The target is a putative regulatory protein.

Target sequence: MAINDNINKILRDRDLKAWKLAKEIGVDSGNLYAILRGENKNPTIDTLIKIADYLDITLDELVGR

Starting antibody Fv, numbered sequentially along each chain: VH: QVQLQESGPGLVKPSQTLSLTCSFSGFSDPTSGMDVGWIRQPSGKGLEWLAHIYGDGDTNYNPSLKSRLTISKDTSKNQVSLKITSVTAADTAVYFCAHLDSQTLTFAYWGQGTLVTVSS VL: DIQMTQSTSSLSASVGDRVTITCRASQSINNMLNWYQQKPGKAVKLLIYYASSLQSGVPSRFSGSGSGTDYTLTISSLQQEDFATYFCQQGYSGTFTFGQGTKLEIK

In silico complex, binder last:
Amino acid sequence: MAINDNINKILRDRDLKAWKLAKEIGVDSGNLYAILRGENKNPTIDTLIKIADYLDITLDELVGR
Amino acid sequence: QVQLQESGPGLVKPSQTLSLTCSFSGFSDPTSGMDVGWIRQPSGKGLEWLAHIYGDGDTNYNPSLKSRLTISKDTSKNQVSLKITSVTAADTAVYFCAHLDSQTLTFAYWGQGTLVTVSS
Amino acid sequence: DIQMTQSTSSLSASVGDRVTITCRASQSINNMLNWYQQKPGKAVKLLIYYASSLQSGVPSRFSGSGSGTDYTLTISSLQQEDFATYFCQQGYSGTFTFGQGTKLEIK
């Protein structure tokens, strides 16, 4: 499962809005939305860590391995 | 049909608080209808975003105006309100409310606007 | 904060012309760029989102392009109803900003 599909599934399963994720982890909405649309296939490690930490999951779970 | 309508005082004296109300209807998903922003336009000038509120109550404010702005909602009336304290002539503008589409971060539907004049 | 600059404040054109309006962001905004049309006495209308996606109900003569900091709105064959003011807006940050607008006038 691609990164964007996995993150979108987690957001959907938790009823968590993308704008709220961006706000709570302190990233610009444009950065997160590019990841979620599949336009950014190589997010920075810093961004991935912020997402994983907020969602309380491992980086392996986030990237789907 | 999605509809938004601004309501405001028309004329406000300097140093008073300006209160605006946006009434909205026609959204197929009632939670998405609660995502509303306020934008203003002084005569002959560009658009300035002021604030927005999401369906869950979270807010964002234009940082240059944040100390003077309060956005709030009344879900039972399908209304969103904006207050601007300590108004001056610089606050004279047409005020628009608009639906914020949180999936695209666009102002997808706008009201017609209401003119507010700050004059002694 | 992200400044949005529309370097042309007004532009004259004739019906049938191809018109291009430009917008520049003070930093890269990852295509989080929207275009709006404003006419006197009418509600502002969203035309383009994500730099190039056409909003439902908008005529196909409107198109958007660009990336990074530089974006354009194109009207391929200008119609009488297209004379209006056009604004770009960034959706990249949580604090939205608009360009100052480009007024499209009849020549």
């Amino acid at each position: 499962m691609a990164i964007n599909d996995n993150i979108n599934k987690i957001l959907r399963d938790r009823d968590l809005k993308a704008w709220k994720l961006a706000k709570e982890i302190g990233v610009d909405s444009g950065n997160l939305y590019a990841i979620l649309r599949g336009e950014n296939k190589n997010p920075t490690i810093d961004t991935l860590i912020k997402i994983a930490d907020y969602l309380d999951i491992t980086l392996d779970e986030l990237v789907g391995r | 049909q999605v509809q938004l309508q601004e309501s405001g005082p028309g004329l406000v004296k300097p140093s008073q608080t300006l209160s605006l109300t946006c009434s909205f209807s026609g959204f197929s998903d009632p939670t998405s209808g609660m995502d509303v922003g306020w934008i203003r336009q002084p005569s002959g000038k560009g658009l300035e975003w002021l604030a927005h509120i999401y369906g869950d109550g979270d807010t964002n404010y234009n940082p240059s105006l944040k100390s003077r702005l309060t956005i709030s909602k009344d879900t039972s009336k399908n209304q969103v309100s904006l207050k601007i304290t300590s108004v001056t002539a610089a606050d004279t503008a047409v005020y628009f409310c608009a639906h914020l589409d949180s999936q695209t971060l666009t102002f997808a539907y706008w009201g017609q606007g209401t003119l507010v004049t700050v004059s002694s | 904060d992200i400044q949005m600059t529309q370097s042309t404040s007004s532009l004259s054109a004739s019906v049938g012309d191809r018109v291009t309006i430009t917008c520049r962001a003070s930093q890269s905004i990852n295509n989080m760029l929207n275009w709006y049309q404003q006419k006197p006495g009418k509600a502002v209308k969203l035309l383009i989102y994500y730099a190039s996606s056409l909003q439902s109900g908008v005529p196909s003569r409107f198109s958007g392009s660009g990336s990074g900091t530089d974006y354009t709105l194109t009207i391929s064959s200008l119609q009488q109803e297209d004379f209006a003011t056009y604004f770009c807006q960034q959706g990249y940050s949580g604090t939205f900003t608009f360009g100052q607008g480009t007024k499209l006038e009849i020549k």

All structures and binding outcomes here are computed predictions, not measurements.

## Round 1: heavy S102W

With heavy S102W, predicted binding stays about where it was. The serine makes a backbone hydrogen bond with target Y33, which the tryptophan keeps while also resting against target K17 and W19. The added surface brings no evident benefit, and the starting design remains the current lead.

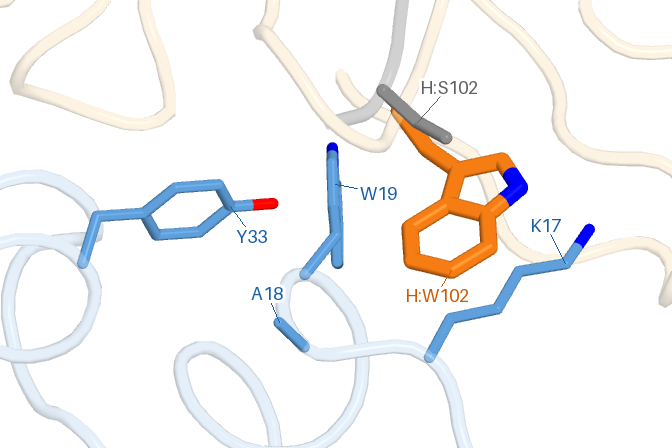
Heavy S102W is shown beside target K17, W19 and Y33, with the old side chain in gray, the new one in orange and the target residues in blue. Each close-up shows one of several predicted models, with close polar atoms joined by dashes; only those that persist from model to model count as bonds in the text.

## Round 2: light M32R

Benchmarked against the current lead, the light M32R variant ranks far lower for predicted binding. The methionine, in CDR-L1, lies against target G30 and Y33, whereas the variant cannot be placed reliably on the target. A charged group is probably ill suited to this largely nonpolar contact, and methionine stays.

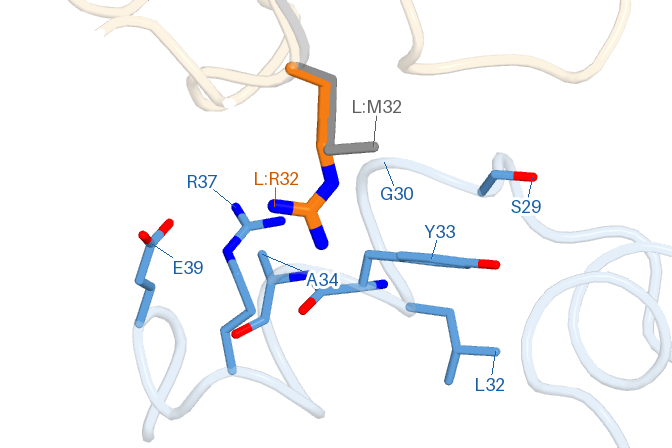
Light M32R is laid onto the earlier design's pose near target G30, Y33 and R37.

## Round 3: heavy Y54N

If the binder carries heavy Y54N, it is expected to bind much less strongly. The CDR-H2 tyrosine leans on target W19, and with asparagine no dependable complex emerges. A short polar amide is presumably a poor partner for the broad indole ring, and the change is dropped.

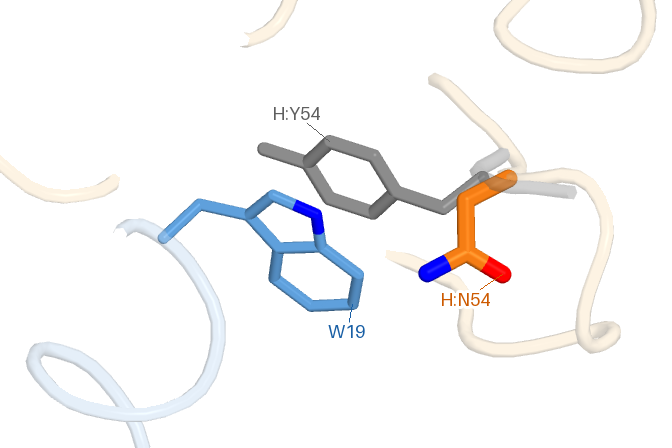
Heavy Y54N is superimposed on the earlier design's pose beside target W19.

## Round 4: heavy S102T/light Y92W

The sequence containing heavy S102T/light Y92W is predicted to bind about as tightly as the current lead. The threonine keeps the backbone hydrogen bond with target Y33 and reaches target W19. In CDR-L3, the tryptophan preserves the tyrosine's contacts with target D28, G30 and N31 and its main-chain bonds to target S29 and G30. It gains a hydrogen bond to target D28, but both it and light N30 lose theirs to target N31. Gains and losses may cancel, and neither change is kept.

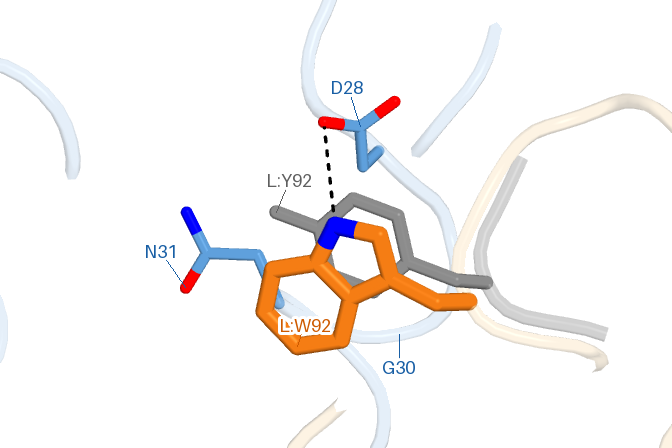
Light Y92W is shown with target D28, G30 and N31.

## Round 5: heavy Q103E

Within CDR-H3, the heavy Q103E change increases predicted affinity. The glutamine only grazes target Y33, and the glutamate makes similarly faint contact with target Y33 and R37. Attraction between the new negative charge and the arginine is plausible, although no salt bridge appears. This variant becomes the current lead.

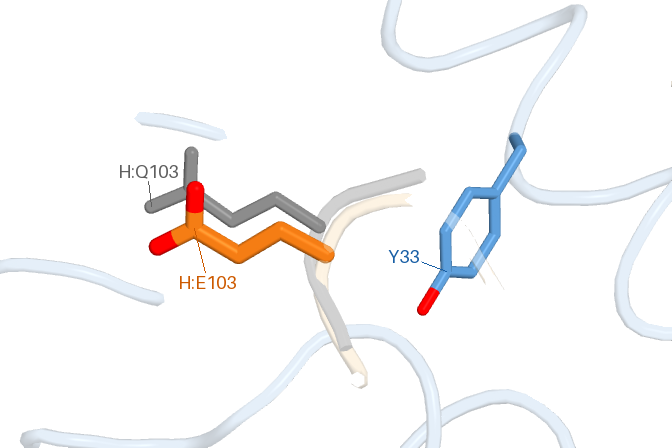
Heavy Q103E is shown next to target Y33.

## Round 6: heavy D56W/light Y92I

When it comes to heavy D56W/light Y92I, predicted binding gets far worse. In the current lead, heavy D56 touches target W19 and forms a salt bridge with target K20, while light Y92 lies along target D28 to N31. The variant has no trustworthy bound arrangement and is discarded. Losing the salt bridge may be responsible, but the two changes cannot be separated.

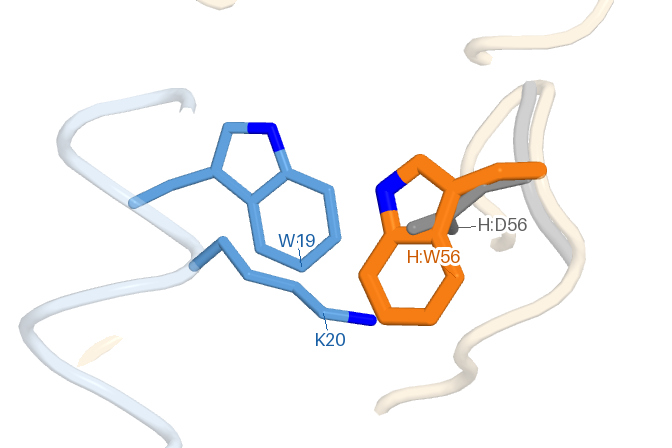
Heavy D56W is laid onto the earlier design's pose near target W19 and K20.

## Round 7: heavy L105H

Compared with the current lead, heavy L105H ranks far lower for computed binding. The CDR-H3 leucine sits against target Y33, and histidine leaves the binding mode uncertain. The aromatic ring seems to prefer a hydrocarbon neighbor to a polar imidazole, and leucine is retained.

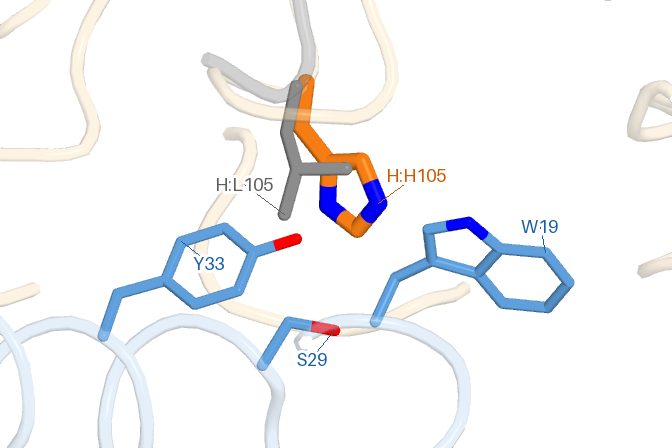
Heavy L105H is shown among target W19, S29 and Y33.

## Round 8: light G91Q/Y92R

Given light G91Q/Y92R, the binder is expected to hold the target much less strongly. Light G91 skims target S29 and G30, the same residues whose backbone pairs with that of light Y92. No reliable complex is obtained for the variant, which is set aside. A long side chain replacing glycine could crowd this close approach, though the arginine may equally be at fault.

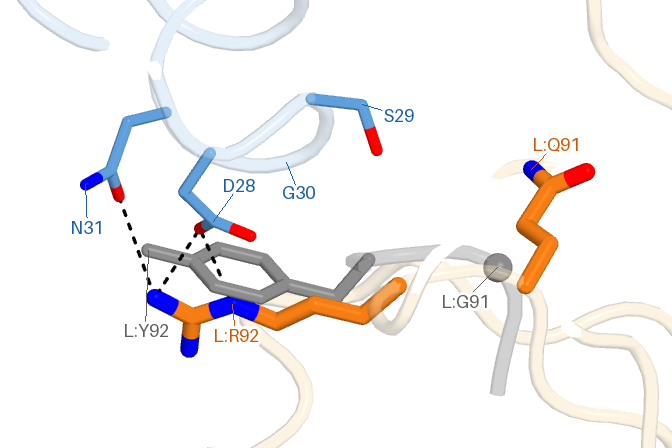
Light G91Q/Y92R is shown with target D28, S29, G30 and N31.

## Round 9: light S93Y

The sequence containing light S93Y is modelled as binding more loosely. The tyrosine turns a marginal contact with target D28 into a fuller one, but heavy T59 loses its backbone hydrogen bond with target K23. Accommodating the ring may shift the antibody at the expense of the heavy chain, and the current lead keeps its serine.

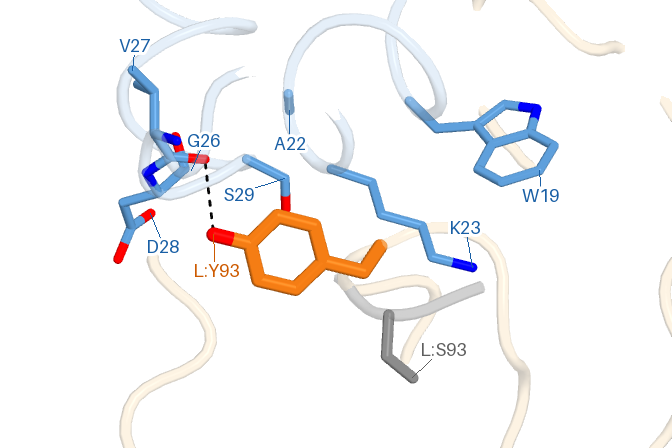
Light S93Y is shown near target K23, D28 and S29, with the old binder laid onto the new pose.

## Round 10: heavy S102N

The heavy S102N change decreases the binder's predicted affinity. In the current lead, the serine touches target W19 and makes a backbone hydrogen bond with target Y33, and the asparagine does the same. The contacts therefore do not explain the decline. The change is not carried forward.

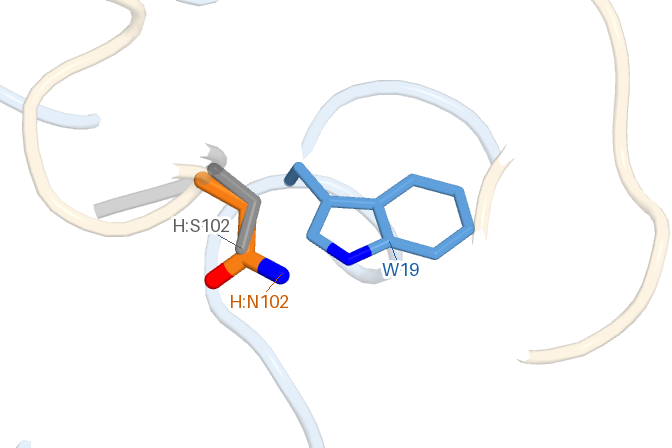
Heavy S102N is shown beside target W19.

## Round 11: heavy L105K/light M32R

With heavy L105K/light M32R, computed binding gets far worse. Both original side chains rest on target Y33, and their charged replacements leave the antibody without a credible placement. The pair is rejected. This fits a need for nonpolar partners around that ring, but light M32R is already very damaging alone, so the lysine's share is unknown.

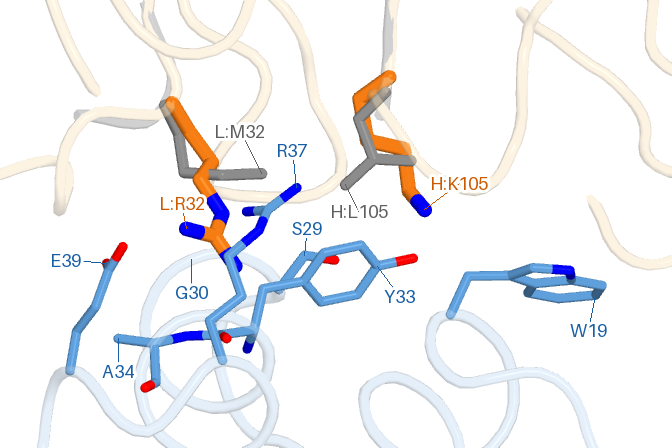
Heavy L105K/light M32R is overlaid on the earlier design's pose around target W19, G30, Y33 and R37.

## Round 12: light Y92S

Set against the current lead, the light Y92S variant ranks higher for predicted binding. Serine gives up the ring's contacts with target D28, G30 and N31 but preserves the main-chain hydrogen bonds to target S29 and G30. Meanwhile, light N30 gains contact with target G30 and a backbone hydrogen bond with target R37. The smaller residue may let CDR-L1 settle closer, and the variant becomes the current lead.

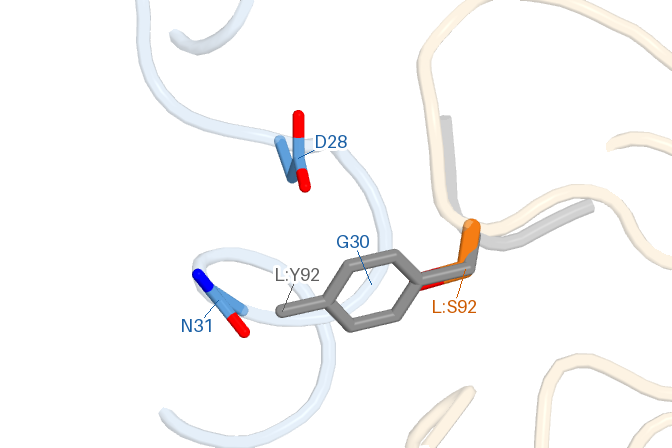
Light Y92S is shown with target D28, G30 and N31.

## Round 13: heavy N60E/light G91S

If the binder takes on heavy N60E/light G91S, it is predicted to bind more strongly. At heavy position 60, a hydrogen bond to target K23 becomes a salt bridge, while light S91 only brushes target S29, as the glycine does. The new charge pair is the likelier cause, although neither change is tested alone. Both enter the current lead.

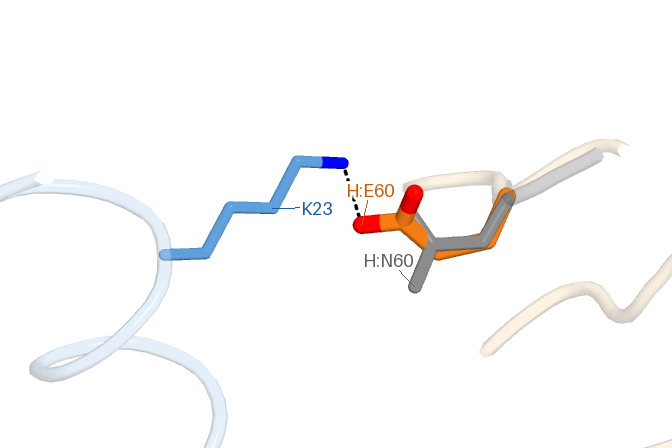
Heavy N60E is shown next to target K23.

## Round 14: light G94T

The sequence containing light G94T binds with essentially unchanged predicted tightness. Neither glycine nor threonine makes lasting contact with the target at this CDR-L3 position, which probably accounts for the indifference. The current lead stands.

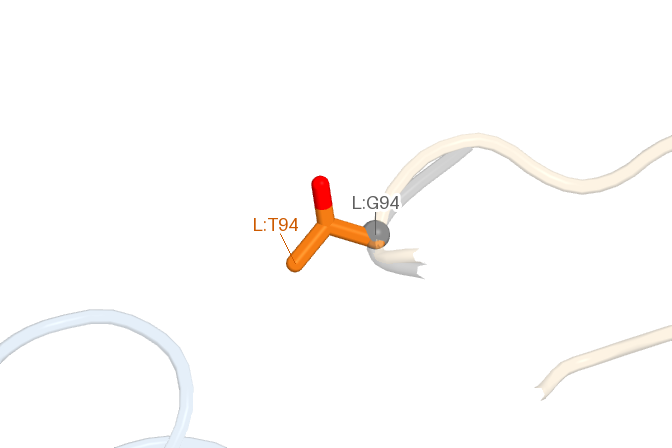
Light G94T is shown with no target residue close enough to be drawn.

## Round 15: heavy Y54W/light Y50W

Together, the heavy Y54W/light Y50W changes increase modelled affinity. Heavy W54 maintains the contact with target W19. In CDR-L2, light W50 stays against target R37 but lacks the tyrosine's hydrogen bond to it and its contact with target Y33. Elsewhere, light N31 gains a hydrogen bond to target E39, and light N30 loses one to target N31. The larger rings may cover their partners better, though neither can be credited separately. Both join the current lead.

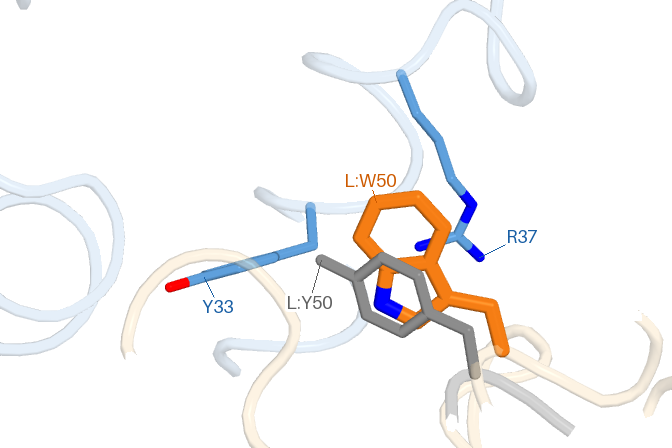
Light Y50W is shown with target Y33 and R37.

## Round 16: heavy D56Y/S102R

In the case of heavy D56Y/S102R, predicted binding gets far worse. The aspartate contacts target W19 and pairs with target K20, and the serine makes its backbone bond with target Y33. The variant yields no convincing complex and is dropped. As in round 6, an aromatic residue removes the charge facing target K20, but repulsion between the arginine and nearby target K17 could also contribute.

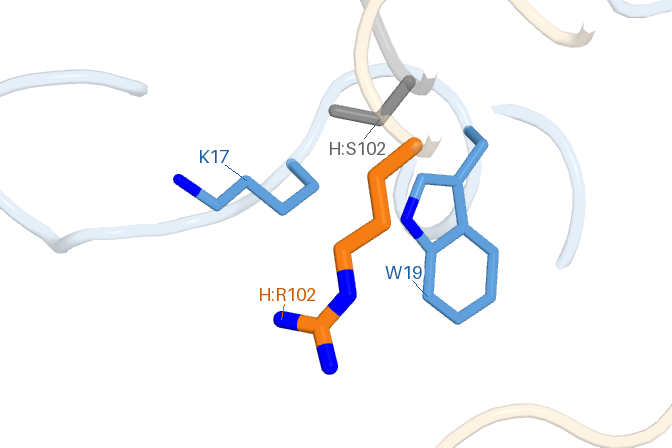
Heavy S102R is shown near target K17 and W19.

## Round 17: heavy W54A/T59D

Benchmarked against the current lead, heavy W54A/T59D ranks lower for predicted binding. Alanine still touches target W19, and heavy position 59 remains at the fringe of target K23. Heavy D35 gains a salt bridge with target K17 and a hydrogen bond to target W19, which now meets heavy H52 but no longer heavy D56 or D58. Light M32 also loses contact with target G30. The interface appears to rearrange around the missing ring without fully compensating, though the aspartate's role is unresolved. Neither change is kept.

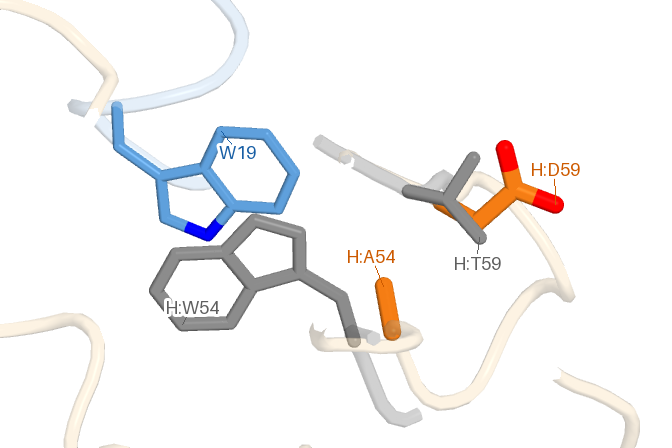
Heavy W54A/T59D is shown beside target W19.

## The final design and the target's preferences

The best design overall is that of round 15, which carries heavy Y54W/N60E/Q103E and light Y50W/G91S/Y92S. It ranks far above the starting design for predicted binding, and its interface is modelled with confidence.

Final sequence: VH: QVQLQESGPGLVKPSQTLSLTCSFSGFSDPTSGMDVGWIRQPSGKGLEWLAHIWGDGDTEYNPSLKSRLTISKDTSKNQVSLKITSVTAADTAVYFCAHLDSETLTFAYWGQGTLVTVSS VL: DIQMTQSTSSLSASVGDRVTITCRASQSINNMLNWYQQKPGKAVKLLIYWASSLQSGVPSRFSGSGSGTDYTLTISSLQQEDFATYFCQQSSSGTFTFGQGTKLEIK

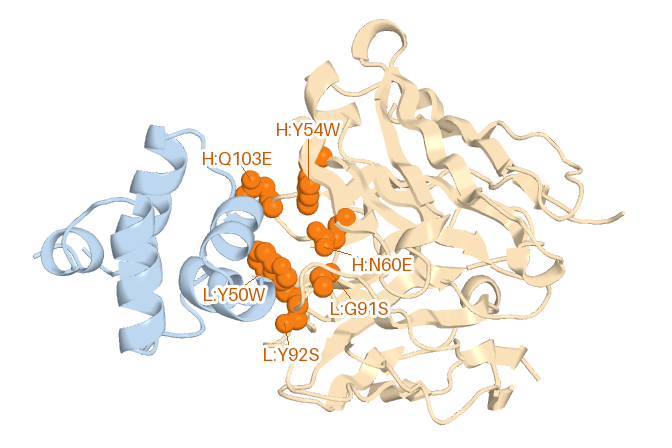
The whole final complex is shown with the target in pale blue, the binder in pale orange and the side chains that differ from the start as orange spheres.

The predictions favor nonpolar cover for the target's exposed rings: an aromatic residue at heavy 54 against target W19, and leucine at heavy 105 with methionine at light 32 against target Y33. They also favor an acidic CDR-H2, with heavy D56, D58 and E60 pairing with target K20 and K23, even though heavy D58 lies near target E24. Around target R37, glutamate is preferred to glutamine at heavy 103, and an aromatic residue at light 50 supplies the side-chain contact. Light N30 and N31 add hydrogen bonds to target R37 and E39, respectively. Light 92 holds target S29 and G30 through its backbone, and a small serine fares best among the residues tried.

The same predictions argue against asparagine at heavy 54 or 102, histidine at heavy 105, arginine at light 32 and tyrosine at light 93. Aromatic replacements for heavy D56 and long side chains at both light 91 and 92 also look unfavorable, although that evidence comes only from paired changes. Extra contact alone is not enough: the favored binder keeps nonpolar groups on the target's rings, acids by its lysines and room for the backbones to meet.